A phenylalanine on a short helix offers an aromatic face amid the aspartates and glutamates of this site. It belongs to the target, a lipocalin-like domain-containing protein from Planctomycetota.

The target's sequence is: MAKTKSKPPSPFAGRWRITSMSAWDQDFVDEEEEGYFEFDGEGSGEFHFGYVHGSMDCRPGTREGKPALECTWDGNDEMDPAQGRGWAVASGDELHGMIVFHSGDESEFRATRKGR

The starting design is a 70-residue minibinder: SREKVKKKYEQFKMSLEVAKQHFKKRVAKQIAKGISLEELAEAVKRILAHYQRTVAKKKRRFLRFLRENQ

The predicted pose of the binder on its target:
């Protein structure tokens, strides 16, 4: 097996179960399946909450003196195209951030790391 | 073109129908929970408000399309 590179693992990599959003109740967030954000640790991600599905393009940044992701996303809200931006900050097994629809709603979110 | 507008209008109508079906599904789920009438009324109020905002957003998007594609 080839030697691994010296790049440390992203603190964001993996799947994060959404535990709250400020704009929507949890029943809505989990309407189709458990709401989540998922990151590959290499700048790509995806999410699903309510009827909203998105693919994320994430760049490293800093917020609150901690590593952050600064993201744009593109997807659908029900059958309509939707897009916007967002950011996330990880602290151990907690994730928090904001997701913003272009010319639309915005919501804070909190999530917990799924399965270690 | 008129074909683009006609296609977009049909998509808009379908989008409204999907939102209506989602609204109905969410209300039916709340009824099926067997919660108190007070809890049900609060849940339906939130679901209705969300549905109304969703419809308003879809209407706004369609009108924006018409402006941008005169």
């Amino acid at each position: 097996m080839a030697k691994t590179k010296s790049k440390p693992p992203s603190p964001f990599a993996g799947r994060w179960r959404i535990t709250s959003m400020s704009a929507w109740d949890q029943d809505f967030v989990d309407e189709e399946e458990e709401g989540y954000f998922e990151f590959d640790g290499e700048g790509s991600g995806e999410f699903h909450f309510g009827y909203v599905h998105g693919s994320m393009d994430c760049r490293p940044g800093t917020r609150e003196g901690k590593p952050a992701l600064e993201c744009t996303w593109d997807g659908n809200d029900e059958m309509d195209p939707a897009q916007g931006r967002g950011w996330a900050v990880a602290s151990g097994d907690e994730l928090h951030g904001m997701i913003v629809f272009h010319s639309g709603d915005e919501s804070e979110f909190r999530a917990t790391r799924k399965g270690r | 073109s008129r074909e683009k507008v006609k296609k977009k209008y049909e998509q808009f109508k379908m989008s409204l129908e999907v939102a209506k079906q989602h609204f109905k599904k969410r209300v039916a789920k709340q009824i099926a929970k067997g919660i108190s009438l007070e809890e049900l009324a609060e849940a339906v109020k939130r679901i209705l408000a969300h549905y109304q905002r969703t419809v308003a957003k879809k209407k706004r998007r369609f009108l924006r399309f018409l402006r941008e594609n005169q």

All structures and binding effects here are computed, and it would take experiments to confirm them.

On the target, that phenylalanine, Phe28, lies near Trp24, Tyr51 and the acidic Asp25, Asp27 and Glu31. A second acidic stretch, Asp77, Glu78 and Asp80, surrounds Met79, and Asp105 adds further negative charge. The binder meets this surface with two helices rich in lysine and arginine. Each mutant carries one or more replacements in the parent, meaning the best binder so far.

The first mutant changes alanine 19 to glutamine, arginine 26 to aspartate, arginine 53 to glutamate and arginine 64 to glutamate. Arg26 forms a salt bridge with target Asp25 and rests on Phe28. Ala19 grazes target Glu78, Arg64 grazes target Ser103, and Arg53 has no lasting partner. In this binder, the set sharply reduces predicted binding, and no reliable complex emerges. Turning positive side chains negative probably makes the binder repel this acidic surface.

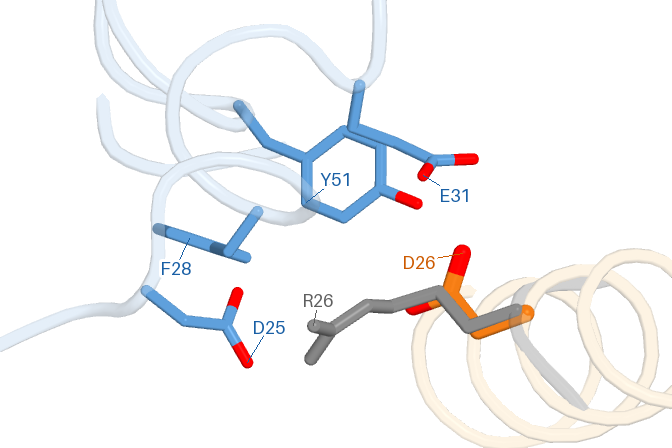
Arginine 26 to aspartate, overlaid on the parent's pose, with the old side chain gray, the new one orange, and target Asp25, Phe28, Glu31 and Tyr51 blue. Here and below, any dashes link polar atoms that lie close in one sampled model; the discussion ignores those that don't recur across predictions.

Next come arginine 26 to proline and arginine 61 to alanine. Arg26 meets target Asp25 and Phe28, while Arg61 lies against target Pro81 and hydrogen-bonds to its backbone. The prediction places this mutant far below the parent, with its position on the target uncertain. Both charges are gone, and proline may also distort the first helix.

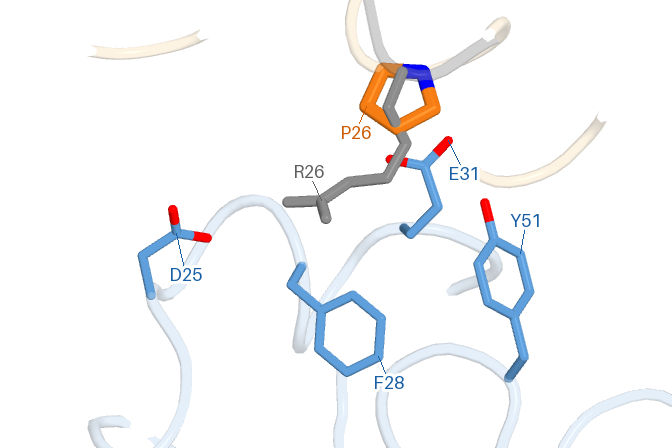
Arginine 26 to proline, overlaid on the parent's pose beside target Asp25, Phe28 and Glu31.

Glutamine 30 to arginine alters a residue that hydrogen-bonds to target Asp27. For modelled binding, the replacement is highly beneficial, and this mutant becomes the parent. Arg30 forms salt bridges with target Asp27 and Glu31, suggesting that a long, positive side chain suits these neighbouring acids. Elsewhere, binder Arg46 gains target Asp27 and binder Lys57 gains target Asp77, while Arg26 loses its bridge to target Asp25 and Arg61 its backbone hydrogen bond.

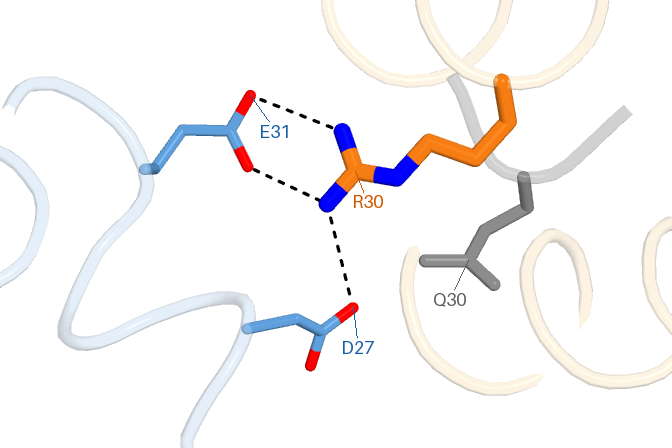
Glutamine 30 to arginine, with target Asp27 and Glu31.

Arginine 26 to methionine is paired with histidine 50 to methionine. In this parent, Arg26 bridges to target Asp27 and Glu31 and lies against Phe28 and Tyr51; His50 also touches target Phe28. The modelled interface is plausibly much less stable, and no dependable pose is found. Methionine could imitate arginine's greasy stem but lacks its charge, a possible cause that cannot be separated from the change at position 50.

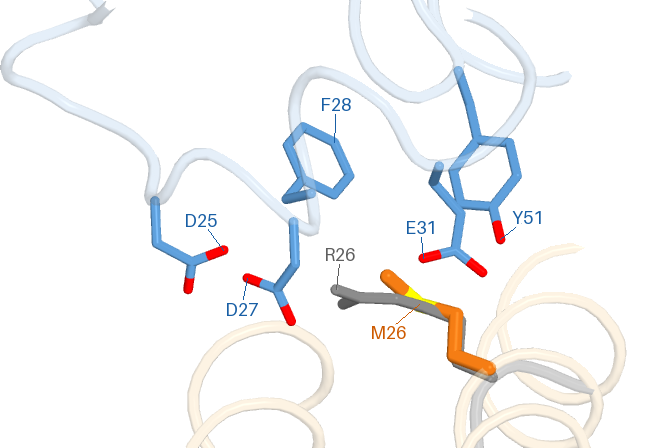
Arginine 26 to methionine, overlaid on the parent's pose near target Asp27, Phe28, Glu31 and Tyr51.

Histidine 50 to leucine, made alone, changes that same neighbour of target Phe28. In this binder, it reduces predicted binding. Leu50 nestles against target Trp24 as well as Phe28, and binder Arg26 and Arg53 pick up bridges to target Asp25 and Asp105, respectively. These contacts look favorable and do not explain the decline.

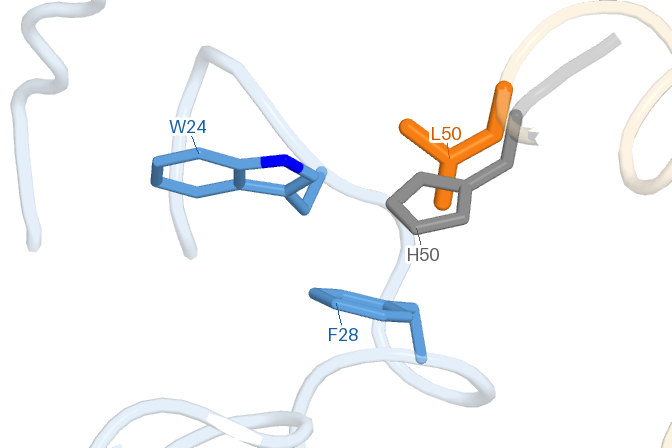
Histidine 50 to leucine, with target Trp24 and Phe28.

Phenylalanine 65 to tryptophan enlarges a second-helix residue that has no persistent contact with the target. The calculation places it about level with the parent, which is kept. Trp65 finds no partner either, probably why the larger ring matters so little.

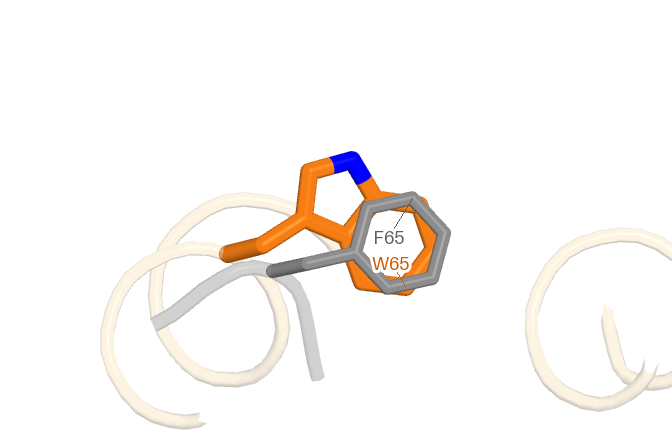
Phenylalanine 65 to tryptophan, with no target residue near enough to draw.

Threonine 54 to arginine lengthens a side chain that only brushes target Glu78. For predicted binding, this is very harmful. Yet Arg54 forms salt bridges with target Asp77 and Glu78 and leans on the latter. The contacts offer no explanation, a reminder that an attractive charge pair need not improve the whole interface.

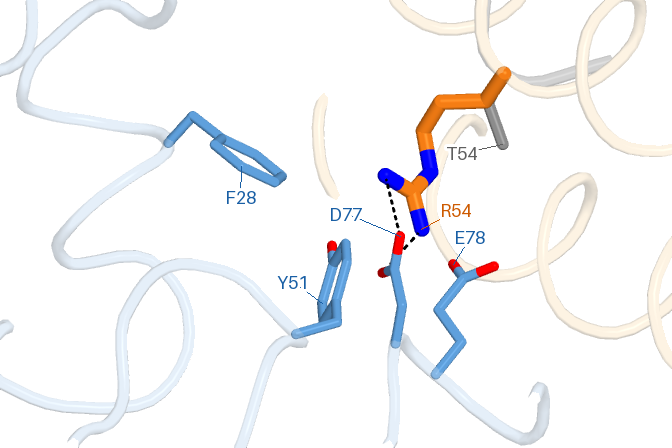
Threonine 54 to arginine, with target Phe28, Tyr51, Asp77 and Glu78.

The next mutant combines alanine 19 to valine, arginine 26 to serine, arginine 30 to tryptophan and arginine 64 to leucine. Arg26 and Arg30 both pair with target Asp27 and Glu31, whereas Ala19 and Arg64 merely skim the target. The computed interface is plausibly far less stable, with no well-defined arrangement of the chains. Losing the arginines that face those acids is a likely cause, though no replacement is isolated.

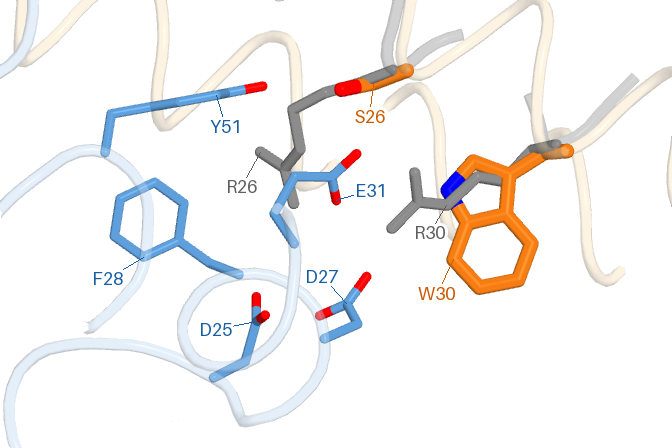
Arginine 26 to serine and arginine 30 to tryptophan, overlaid on the parent's pose near target Asp27, Phe28 and Glu31.

Methionine 14 to valine changes a residue that lies against target Met79. In this binder, the replacement lowers expected binding. Val14 makes no sustained contact, and binder Ser15 also loses its packing against target Met79. Valine is probably too short to reach, and its branched shape is less suited to a helix.

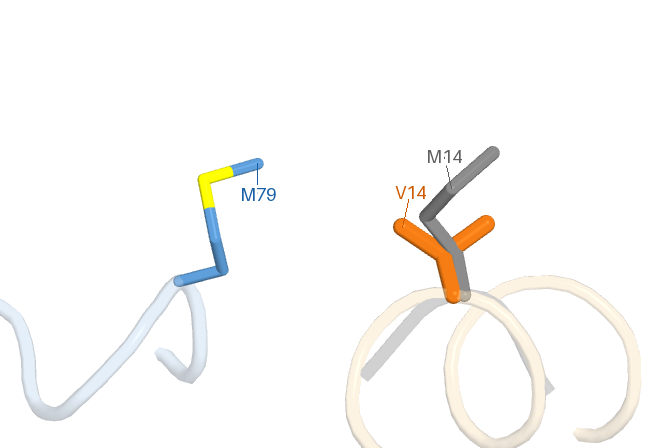
Methionine 14 to valine, with target Met79.

Histidine 50 to leucine and threonine 54 to arginine now come together, at positions that touch target Phe28 and graze target Glu78. The prediction places the pair above the parent, and both are carried forward. Leu50 contacts target Trp24 and Phe28, Arg54 bridges to target Asp77 and Glu78, and binder Lys57 gives up Asp77. Each replacement was unfavorable alone, so the gain depends on the combination. They sit about a helical turn apart, and one may help seat the other, although their partners are much the same as in the single mutants.

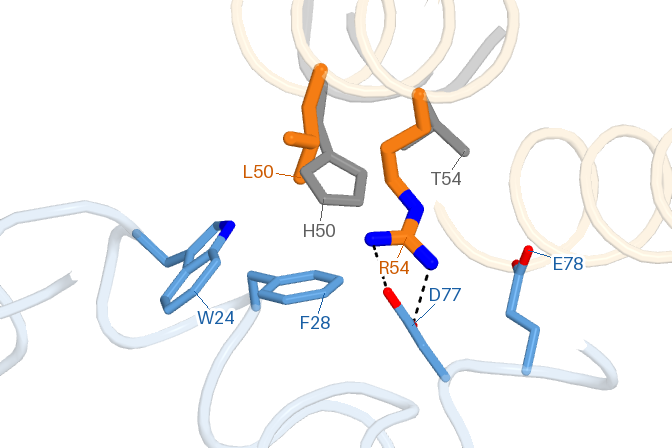
Histidine 50 to leucine and threonine 54 to arginine, with target Trp24, Phe28, Asp77 and Glu78.

Lysine 24 to leucine accompanies arginine 54 to methionine. Binder Lys24 has no regular partner, while Arg54 holds target Asp77 and Glu78. For computed binding, the pair is severely harmful, and the binder cannot be placed with confidence. The likelier cause is that neutral methionine cannot keep the salt bridges, though losing the lysine's charge may contribute.

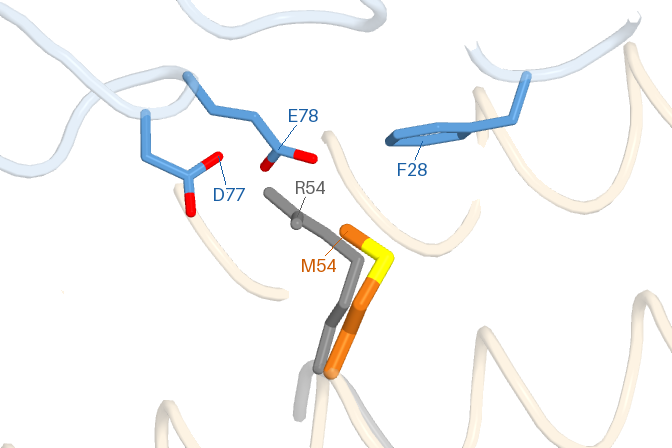
Arginine 54 to methionine, with target Phe28, Asp77 and Glu78.

Lysine 57 to leucine replaces a salt-bridge partner of target Asp105. The modelled interface is plausibly as stable as before, and the parent stays. Leu57 only skims target Ser103, Gly104 and Asp105. Binder Arg53 takes over the bridge to Asp105 and Arg64 hydrogen-bonds to target Ser103, while Arg61 loses target Asp80. Nearby arginines seem able to compensate for this lysine.

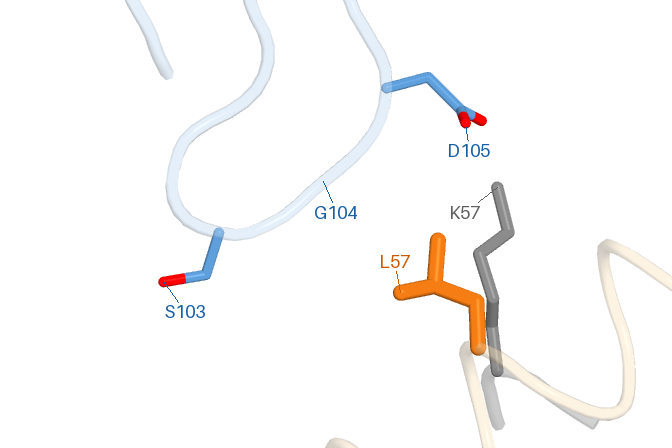
Lysine 57 to leucine, with target Ser103, Gly104 and Asp105.

Another mutant changes leucine 50 to tyrosine, arginine 54 to lysine, lysine 58 to arginine and arginine 61 to tyrosine. Leu50 rests on target Trp24 and Phe28, and the basic residues between them engage target Asp77, Glu78 and Asp80. In this binder, the set greatly reduces predicted binding and leaves no trustworthy pose. Tyrosine may crowd position 50, and lysine and arginine differ in reach and hydrogen-bond geometry, but the blame cannot be divided.

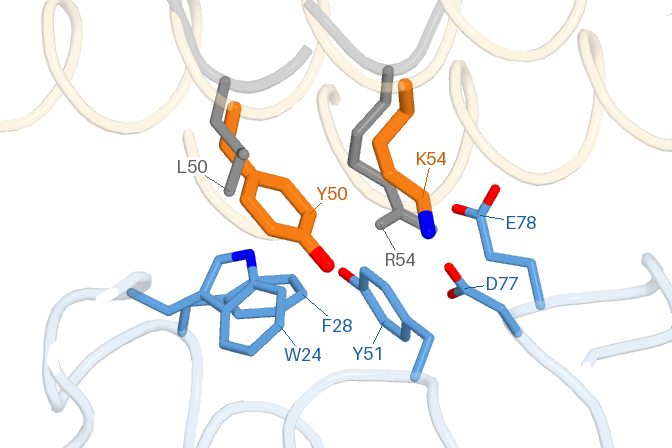
Arginine 54 to lysine and leucine 50 to tyrosine, overlaid on the parent's pose near target Trp24, Phe28, Asp77 and Glu78.

Methionine 14 to glutamine comes with alanine 19 to serine, arginine 30 to glutamine and leucine 37 to proline. Met14 touches target Met79, Ala19 grazes target Glu78, Arg30 now bridges only to target Glu31, and Leu37 has no consistent contact. The calculation places this mutant above the parent, which it succeeds. Gln14 keeps the packing on target Met79, probably because it is about as long as methionine, and Ser19 adds a hydrogen bond to target Glu78. Gln30 scarcely reaches target Asp27, binder Arg46 loses its bridge to that acid, and Pro37 stays out of the interface. The new hydrogen bond may help, but the credit belongs to the set.

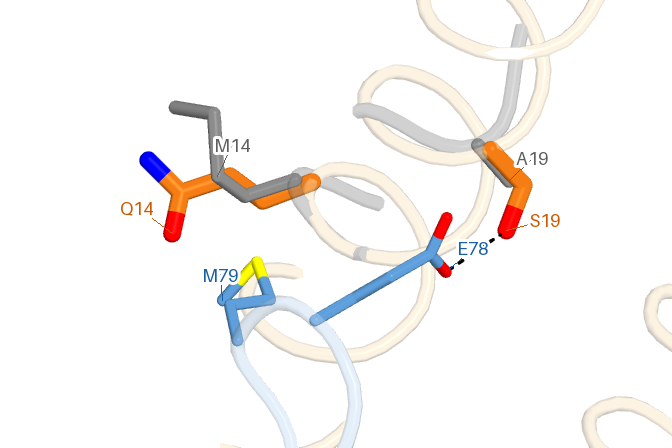
Methionine 14 to glutamine and alanine 19 to serine, with target Glu78 and Met79.

Next are valine 18 to phenylalanine, arginine 26 to asparagine, lysine 29 to arginine and leucine 50 to methionine. Val18 sits against target Glu78 and Met79, Arg26 and Lys29 pair with target Glu31, and Arg26 and Leu50 touch target Phe28. For expected binding, the combination is very harmful, and the pose is unresolved. Asparagine lacks arginine's reach and charge, and phenylalanine may be too bulky for position 18.

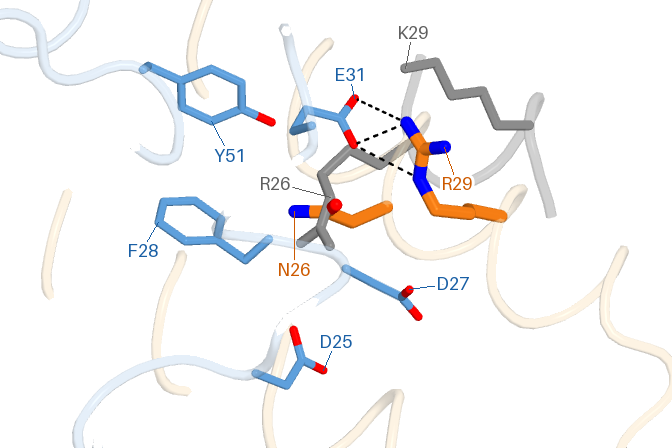
Arginine 26 to asparagine and lysine 29 to arginine, with target Asp27, Phe28 and Glu31.

Leucine 50 to phenylalanine and arginine 54 to tyrosine put rings where the parent touches target Phe28 and bridges to Asp77 and Glu78. The predicted interface is plausibly much less stable. Phe50 meets target Trp24 and Phe28, while Tyr54 lies along both acids and hydrogen-bonds to target Asp77. Neutral contacts may be a poor substitute for salt bridges, though the bulkier residue at 50 could also matter.

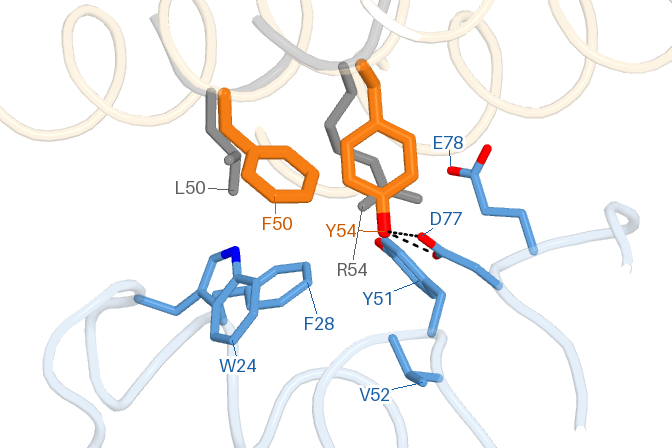
Arginine 54 to tyrosine and leucine 50 to phenylalanine, with target Trp24, Phe28, Asp77 and Glu78.

The best design overall is: SREKVKKKYEQFKQSLEVSKQHFKKRVAKQIAKGISPEELAEAVKRILALYQRRVAKKKRRFLRFLRENQ

It differs from the start by Gln14, Ser19, Pro37, Leu50 and Arg54, with position 30 back at glutamine. It is predicted to bind far better than the starting design, and its interface is modelled with confidence.

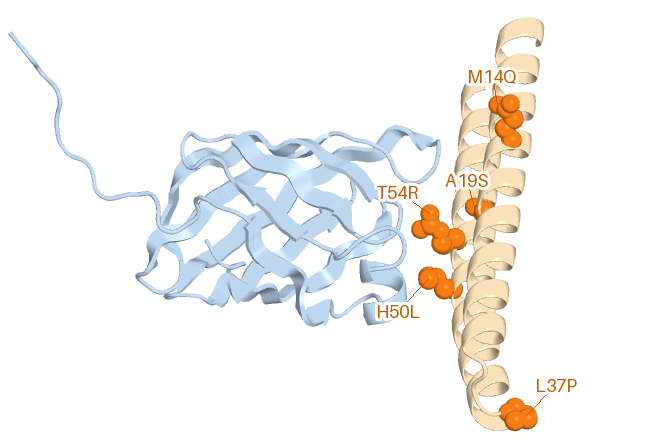
The final complex, with the target pale blue, the binder pale orange and side chains that differ from the start as orange spheres.

The predictions favor a positively charged binder that also covers the target's exposed Phe28 and Met79. On the first helix, they favor Arg26, which combines packing on target Phe28 with a bridge to Glu31, an acid that binder Lys29 shares. Position 14 appears to need a long side chain, methionine or glutamine, to join Ser15 and Val18 around target Met79. Binder Ser19 and His22 supply hydrogen bonds to target Glu78. Arginine at 30 helps greatly in the starting design, although the best one does without it.

On the second helix, the favored arrangement is Leu50 against target Phe28 together with Arg54 at target Asp77 and Glu78, adopted as a pair. Binder Arg46 meets target Asp25, and Lys58 and Arg61 meet target Asp80, while positions 57 and 65 tolerate the replacements tried. The predictions argue against adding acids to the binding face, shortening position 14 to valine, and giving up Arg26 or the paired Arg54. Every mutant that replaces either arginine fares far worse, though always with other changes alongside.